# Substitutions in a minibinder against UPF0102 protein CMJ74_08295

The target is the UPF0102 protein CMJ74_08295 from unclassified Planctomycetaceae.

Target sequence, possibly a single domain of the protein: MQWSWRRFFSSTRTLGQRGEAVAARFLRKKGYRIVARSHRSALGELDLVAVDPRDRRGPTLVFVEVKTRSGHSLGFPEEAVGQKKQLKLGRLALQYLIRYQLSETPSRFDVVAVLWPGDSGKPAVTHFEDAFDWPVDIS

Starting binder sequence: VVELYRKIKAFLQILMEEIPESMEEFEARGRRIEALLEKAARMAEAGVSDEEVRRFLQEVGNMLIDLAEEFARKKAAEEQ

Predicted structure:
């Protein structure tokens, strides 16, 4: 079934949920496998967890922050994830690695920015690979 | 193994900064996890296999995550 922007806009989903679905579809078209969406715990929520099968380190676990905006007057959402958010995402990612026993799997943090220009327009998607490092420097 | 150790250590340090000293039970649990991390480092230096050190770190990581989740729930309950 071919995906339709009109059907997507008629959904009862929030803007964030629609952006997440768009990001997931975008990553699948790049060859990623989506392994979790909206993964929740007491520590918060991971937007998407995916596997990039073609990373130079081999199959790599990717923790994806989805940034969604709408409006004609705005450019792409900022790529930057603030330090406080990076720390939160790092903690959530570590929890994921520990609970699923994936601590030896290569991992990285990506940002997918989704910009919606209007009601029925196609979203613009920008993918920032390795958007930030694991957020703490320990020596 | 080294990367897992570093991640656990970094997030334990951040968590311990968030836990008030007045929450003695949580603070004591954090100090125990810290001691276990030091033990993991000693195991590696003593030539314990990477697989065995990793399994030990996995358990320490579970203790850290349990502590963090329990602390988060307690803070949420006190703010209600």
């Amino acid at each position: 079934m071919q995906w339709s922007w009109r059907r997507f806009f008629s959904s009862t989903r929030t803007l964030g949920q629609r952006g997440e679905a768009v990001a997931a579809r975008f990553l699948r078209k790049k060859g990623y496998r989506i392994v979790a969406r909206s993964h929740r715990s007491a520590l918060g929520e991971l937007d998407l967890v995916a596997v990039d099968p073609r990373d130079r380190r081999g199959p790599t676990l990717v923790f994806v922050e989805v940034k969604t905006r709408s409006g004609h007057s705005l450019g792409f959402p900022e790529e930057a994830v603030g330090q406080k958010k990076q720390l939160k995402l790092g903690r959530l990612a570590l929890q994921y690695l520990i609970r699923y026993q994936l601590s030896e799997t290569p991992s990285r943090f990506d940002v997918v920015a989704v910009l919606w220009p209007g009601d029925s327009g196609k979203p613009a998607v920008t993918h920032f690979e390795d958007a930030f490092d694991w957020p703490v420097d320990i020596s | 193994v080294v990367e897992l150790y570093r991640k656990i250590k970094a997030f334990l340090q951040i968590l311990m900064e968030e836990i008030p000293e007045s929450m003695e039970e949580f603070e004591a649990r954090g100090r125990r996890i810290e001691a276990l991390l030091e033990k993991a480092a000693r195991m590696a230096e003593a030539g314990v296999s990477d697989e065995e050190v990793r399994r030990f770190l996995q358990e320490v990581g579970n203790m850290l995550i349990d502590l963090a989740e329990e602390f988060a729930r307690k803070k949420a309950a006190e703010e209600q």

All structures and binding effects described here are computed predictions, not measurements.

## F11E

The predicted grip of the F11E variant on the target loosens sharply relative to the starting design, which serves as the initial template. Phe11, in helix 1 of the binder, rests against target residues Gly90, Arg91, Leu94, Trp134 and Pro135. With glutamate there, the complex cannot be modelled reliably. Replacing an aromatic ring with a carboxylate probably removes hydrophobic contact and forces a charge into a largely nonpolar site.

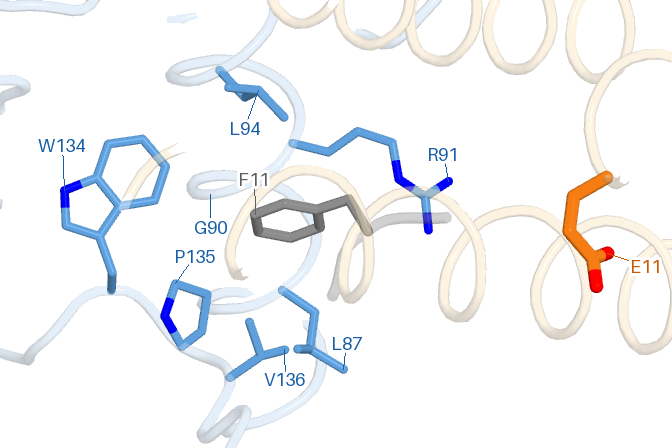
F11E overlaid on the template's pose near target Arg91, Leu94 and Trp134, with the old side chain gray, the new one orange and target residues blue. Here and below, any dashes link polar atoms that lie close in one sampled model; a bond that most other predictions lack is treated as absent in the text.

## K9M+E69R

K9M+E69R likely makes a much poorer binder than the template. Binder Lys9 has no consistent contact with the target, whereas Glu69, in helix 3, lies against target Ala42 and Leu43, hydrogen-bonds to Gln95 and forms a salt bridge with Arg99. The variant has no dependable predicted placement. Setting an arginine opposite Arg99 is a plausible cause, although the two substitutions are not separated.

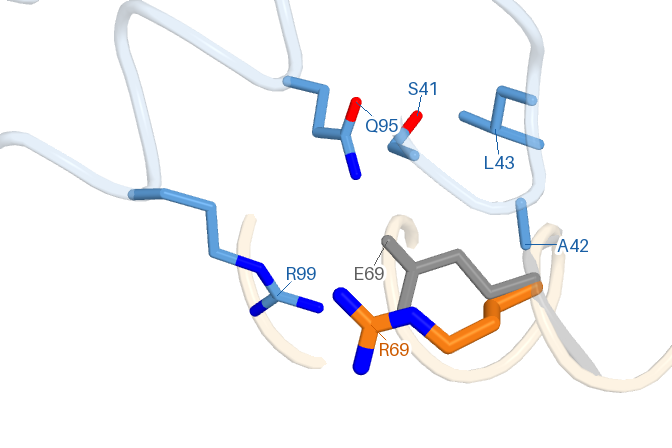
E69R overlaid on the template's pose, with target Ala42, Leu43, Gln95 and Arg99.

## I65L

According to the prediction, the I65L variant binds the target far worse than the template. Ile65, in binder helix 3, sits against target Gln95 and Arg99, and its leucine replacement yields no credible bound arrangement. The two side chains match in size and are similarly hydrophobic, so shape may be what matters: leucine branches one carbon farther from the backbone and could crowd the target helix.

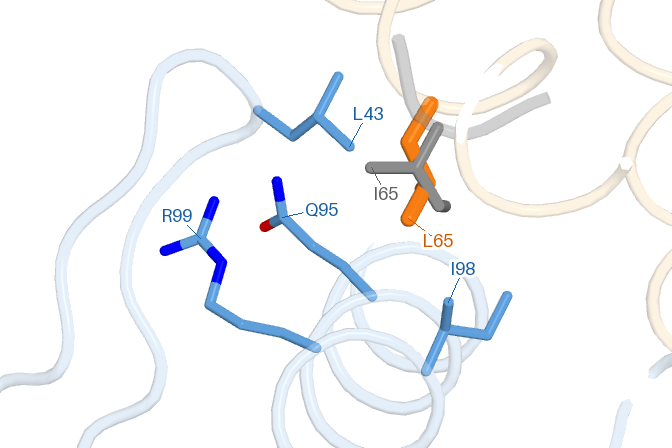
I65L with target Leu43, Gln95, Ile98 and Arg99.

## A10P

Per the model, A10P probably impairs recognition of the target severely. Binder Ala10 contacts Val136 and Ile138 in the target's C-terminal loop, and with proline the binder's position becomes uncertain. Proline lacks the amide hydrogen needed for helical hydrogen bonding, so it may distort helix 1 immediately beside Phe11.

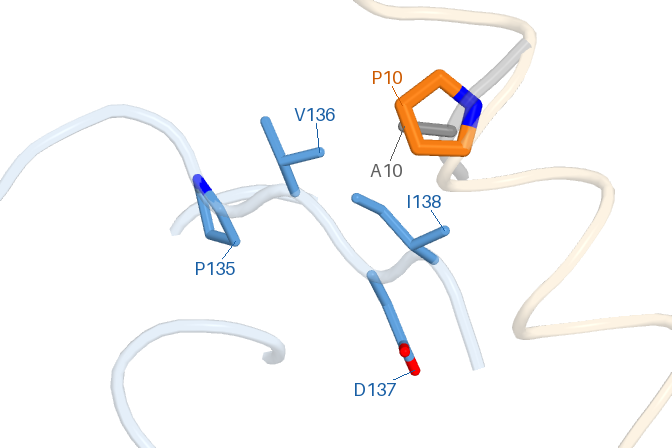
A10P with target Pro135, Val136, Asp137 and Ile138.

## G61E+L64E

With G61E+L64E, binding is expected to fall well below that of the template. In binder helix 3, Gly61 only grazes target Ile98, and Leu64 only grazes target Leu94. No reliable complex emerges for the variant. Both substitutions bring negative charge toward hydrophobic side chains, where shedding water is likely to be costly, but their individual effects are unknown.

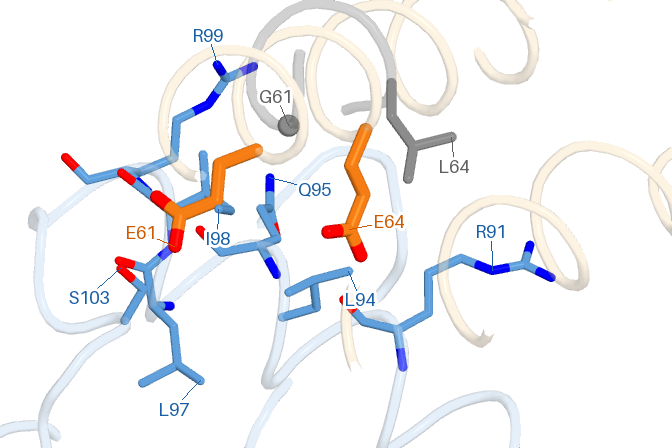
G61E+L64E overlaid on the template's pose, with target Arg91, Leu94, Gln95 and Ile98.

## L64Y

The modelled grip of the L64Y variant on the target tightens. Where binder Leu64 makes only marginal contact with target Leu94, Tyr64 settles against it. The larger aromatic side chain probably covers hydrophobic surface that leucine leaves underused, and the gain comes despite the loss of contact between binder Asn62 and target Ile98. This variant becomes the template.

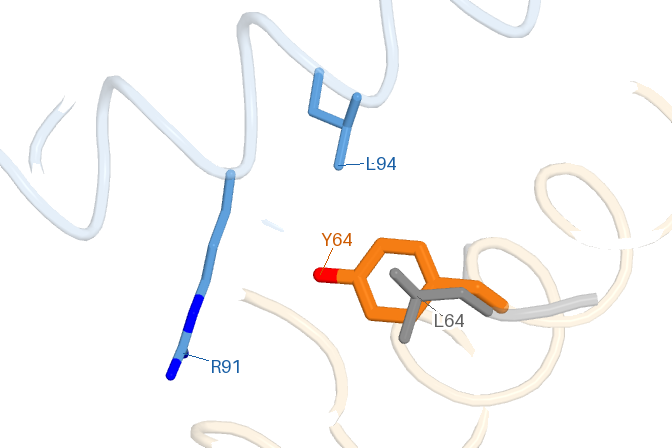
L64Y with target Arg91 and Leu94.

## F11L

F11L is likely a much poorer binder than the new template. Binder Leu11 retains contact with target Gly90, Arg91, Leu94 and Pro135, but loses the contacts that Phe11 makes with Trp134 and Val136. Elsewhere, binder Lys7 parts from target Leu94, Ile65 parts from target Ile98, and Gln58 loses its hydrogen bond to the Ile98 backbone. A new hydrogen bond from binder Tyr64 to target Arg91 does not compensate. Hydrophobicity alone appears insufficient at position 11.

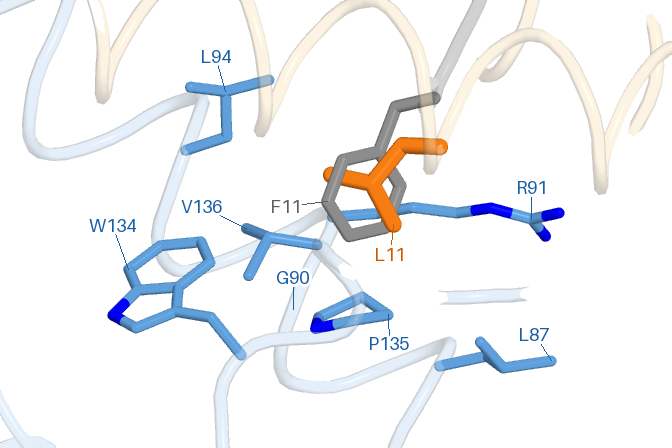
F11L with target Gly90, Arg91, Leu94, Trp134, Pro135 and Val136.

## R6W+F11K

According to the prediction, the R6W+F11K variant binds the target much more weakly than the template. Binder Arg6 normally lies along target Ile138, while Phe11 occupies the site between the target helix and Trp134. The variant cannot be placed on the target with confidence. A charged lysine probably suits this site poorly, as glutamate does, though the bulky tryptophan at position 6 may also contribute.

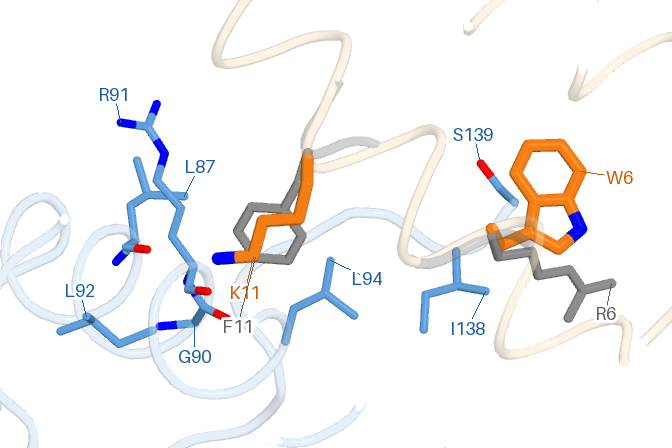
R6W+F11K overlaid on the template's pose, with target Arg91, Leu94, Ile138 and Ser139.

## R54D

Per the model, R54D probably leaves recognition of the target intact. Arg54, in binder helix 3, touches target Glu104, and Asp54 puts a negative charge close to that same acidic residue. The expected repulsion carries no evident penalty, perhaps because water screens the charges beside this target loop. The template keeps Arg54.

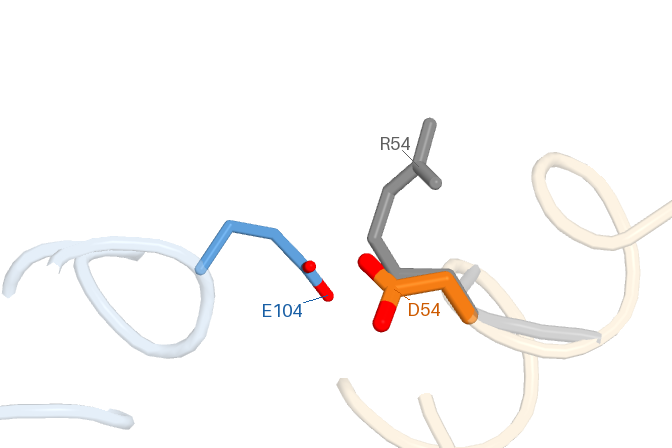
R54D with target Glu104.

## F11H+R54E

With F11H+R54E, binding is expected to decrease greatly relative to the template. Binder His11 still meets target Gly90, Arg91, Leu94 and Trp134, but no longer Pro135 or Val136, and Glu54 sits near the like-charged target Glu104. Binder Gln58 loses its hydrogen bond to the backbone of target Ile98, while binder Leu4 gains contact with that residue. Because an acid at position 54 is tolerated in R54D, the smaller, more polar histidine ring is the likelier cause, although it is not tested alone.

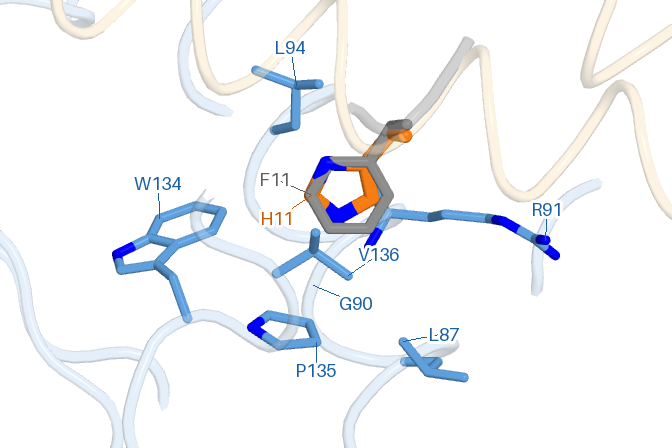
F11H with target Gly90, Arg91, Leu94, Trp134, Pro135 and Val136.

## F11I

The computed grip of the F11I variant on the target loosens greatly. Binder Ile11 keeps only the contacts with target Arg91 and Leu94, giving up Gly90 and the whole stretch from Trp134 to Val136. A salt bridge gained between binder Arg54 and target Glu104 does not offset this. Like leucine, isoleucine seems to lack the reach and flat surface with which phenylalanine spans the target's helix and C-terminal loop.

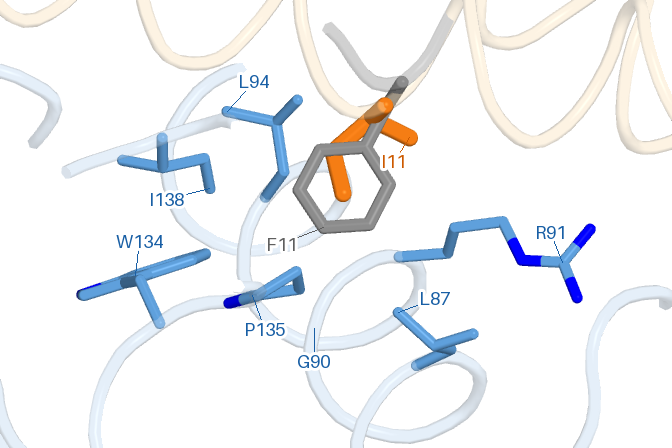
F11I with target Gly90, Arg91, Leu94, Trp134 and Pro135.

## E69D

E69D is likely a poorer binder than the template. Binder Asp69 preserves the contact with target Ala42 and the hydrogen bond to Gln95, but not the salt bridge that Glu69 forms with Arg99. Binder Ile65 also loses contact with Arg99. Since the charge is unchanged, the side chain, now one methylene shorter, probably just fails to reach the arginine. Glu69 is retained.

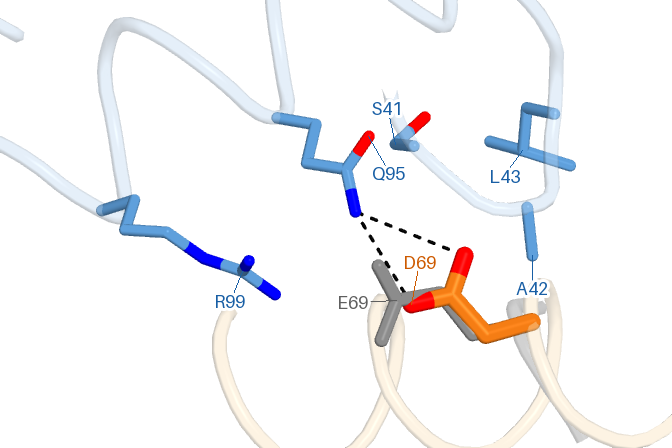
E69D with target Ala42, Gln95 and Arg99.

## V1I

According to the prediction, the V1I variant binds the target about as well as the template. Val1, at the binder's N-terminus, makes a backbone hydrogen bond to target Glu104, whereas Ile1 merely brushes that residue. Chain ends are often mobile, which may explain why losing the bond matters so little. The substitution is not carried forward.

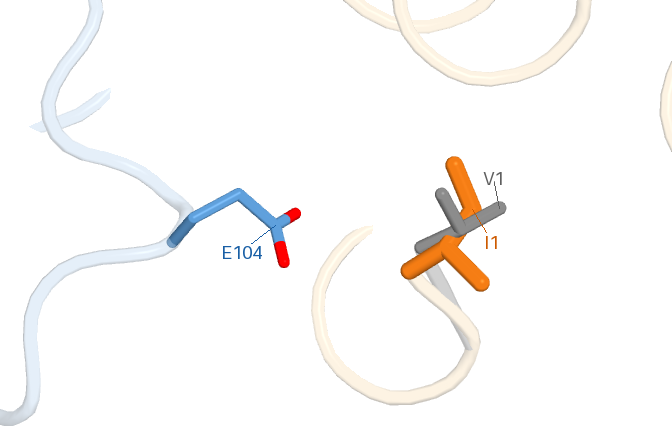
V1I with target Glu104.

## E3R+I65V

Per the model, E3R+I65V probably enhances recognition of the target. Binder Glu3 has no persistent target contact, and Arg3 makes only a glancing one with target Ile138. Binder Val65 keeps the contacts of Ile65 with target Gln95 and Ile98 but drops the one with Arg99.

These contacts do not clearly explain the gain, and neither substitution is tested alone. Valine does share isoleucine's branching at the β-carbon, which may be why it is accommodated where leucine is not. Both substitutions join L64Y in the template.

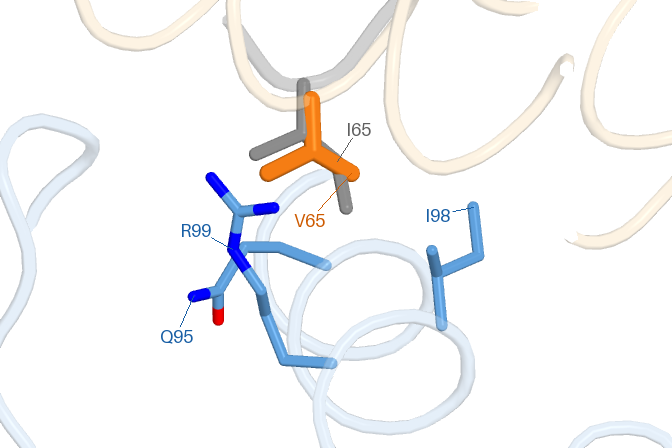
I65V with target Gln95, Ile98 and Arg99.

## R6K+Q58H

With R6K+Q58H, binding is expected to stay level with the template. Binder Lys6 reproduces the interactions of Arg6, lying against target Ile138 and Ser139 and hydrogen-bonding to the Ser139 backbone. Binder His58 keeps contact with target Gln101 and leans on Ile98, but lacks the hydrogen bond from Gln58 to the Ile98 backbone. Binder Asn62 meanwhile gains a hydrogen bond to target Arg99, so losses and gains may balance. Neither substitution is kept.

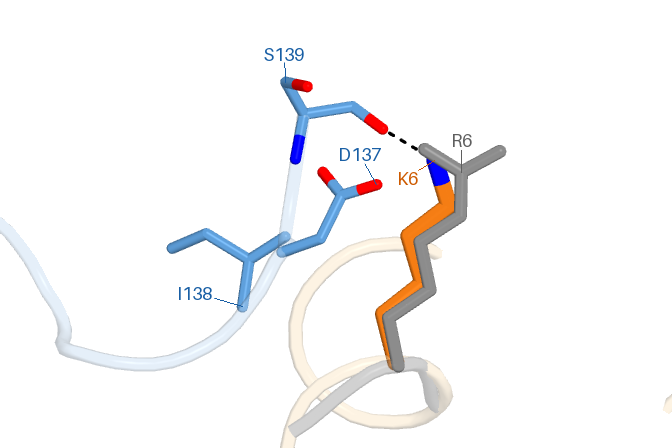
R6K with target Asp137, Ile138 and Ser139.

## I8V

The predicted grip of the I8V variant on the target neither tightens nor loosens. In binder helix 1, Ile8 and Val8 alike make only light contact with target Leu94 and Ile98, so the missing methyl group probably contributes little. New contacts of binder Leu4 with target Ile98 and of Phe11 with target Leu87 bring no clear benefit. The template keeps Ile8.

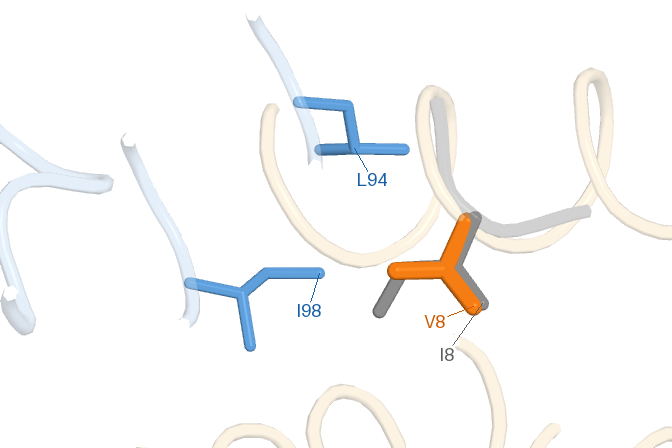
I8V with target Leu94 and Ile98.

## Final design

The best design overall carries E3R+L64Y+I65V. It is predicted to bind far better than the starting design, through a confidently modelled interface formed by helices 1 and 3.

Final binder sequence: VVRLYRKIKAFLQILMEEIPESMEEFEARGRRIEALLEKAARMAEAGVSDEEVRRFLQEVGNMYVDLAEEFARKKAAEEQ

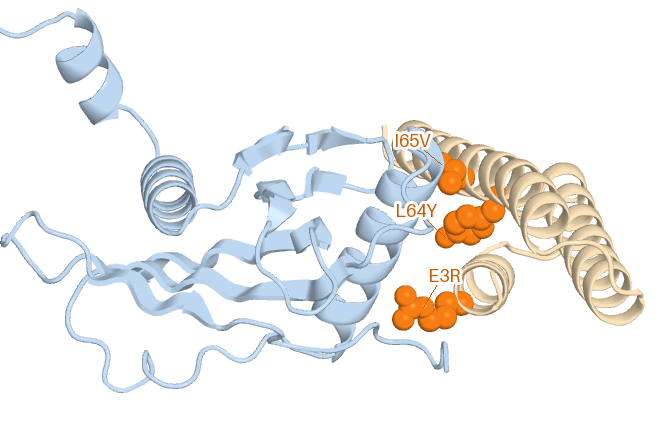
The final complex, with the target pale blue, the binder pale orange and the side chains that differ from the start shown as orange spheres.

## What the predictions favor

The predictions favor hydrophobic coverage of the target helix around Leu94 and Ile98 and of the neighboring loop from Trp134 onward. Binder Phe11 connects these regions and appears to need its large, nonpolar aromatic ring, since every variant with an aliphatic, polar or charged replacement fares much worse. Tyrosine is preferred to leucine at binder position 64, against target Leu94. Position 65, facing target Gln95 and Ile98, appears to suit a β-branched side chain, with valine favored in combination with Arg3.

Among the polar contacts, the predictions favor glutamate at binder position 69, where it has both the charge and the length to pair with target Arg99 while hydrogen-bonding to Gln95. Arginine or lysine at position 6 can engage the target's C-terminus. Binder positions 1, 8, 54 and 58 tolerate the changes made in the level-performing variants.

The changes to avoid, on these predictions, are replacement of Phe11, proline at position 10, leucine at 65 and aspartate at 69. Acidic residues at 61 and 64 and arginine at 69 also look unfavorable, though that evidence comes only from paired substitutions.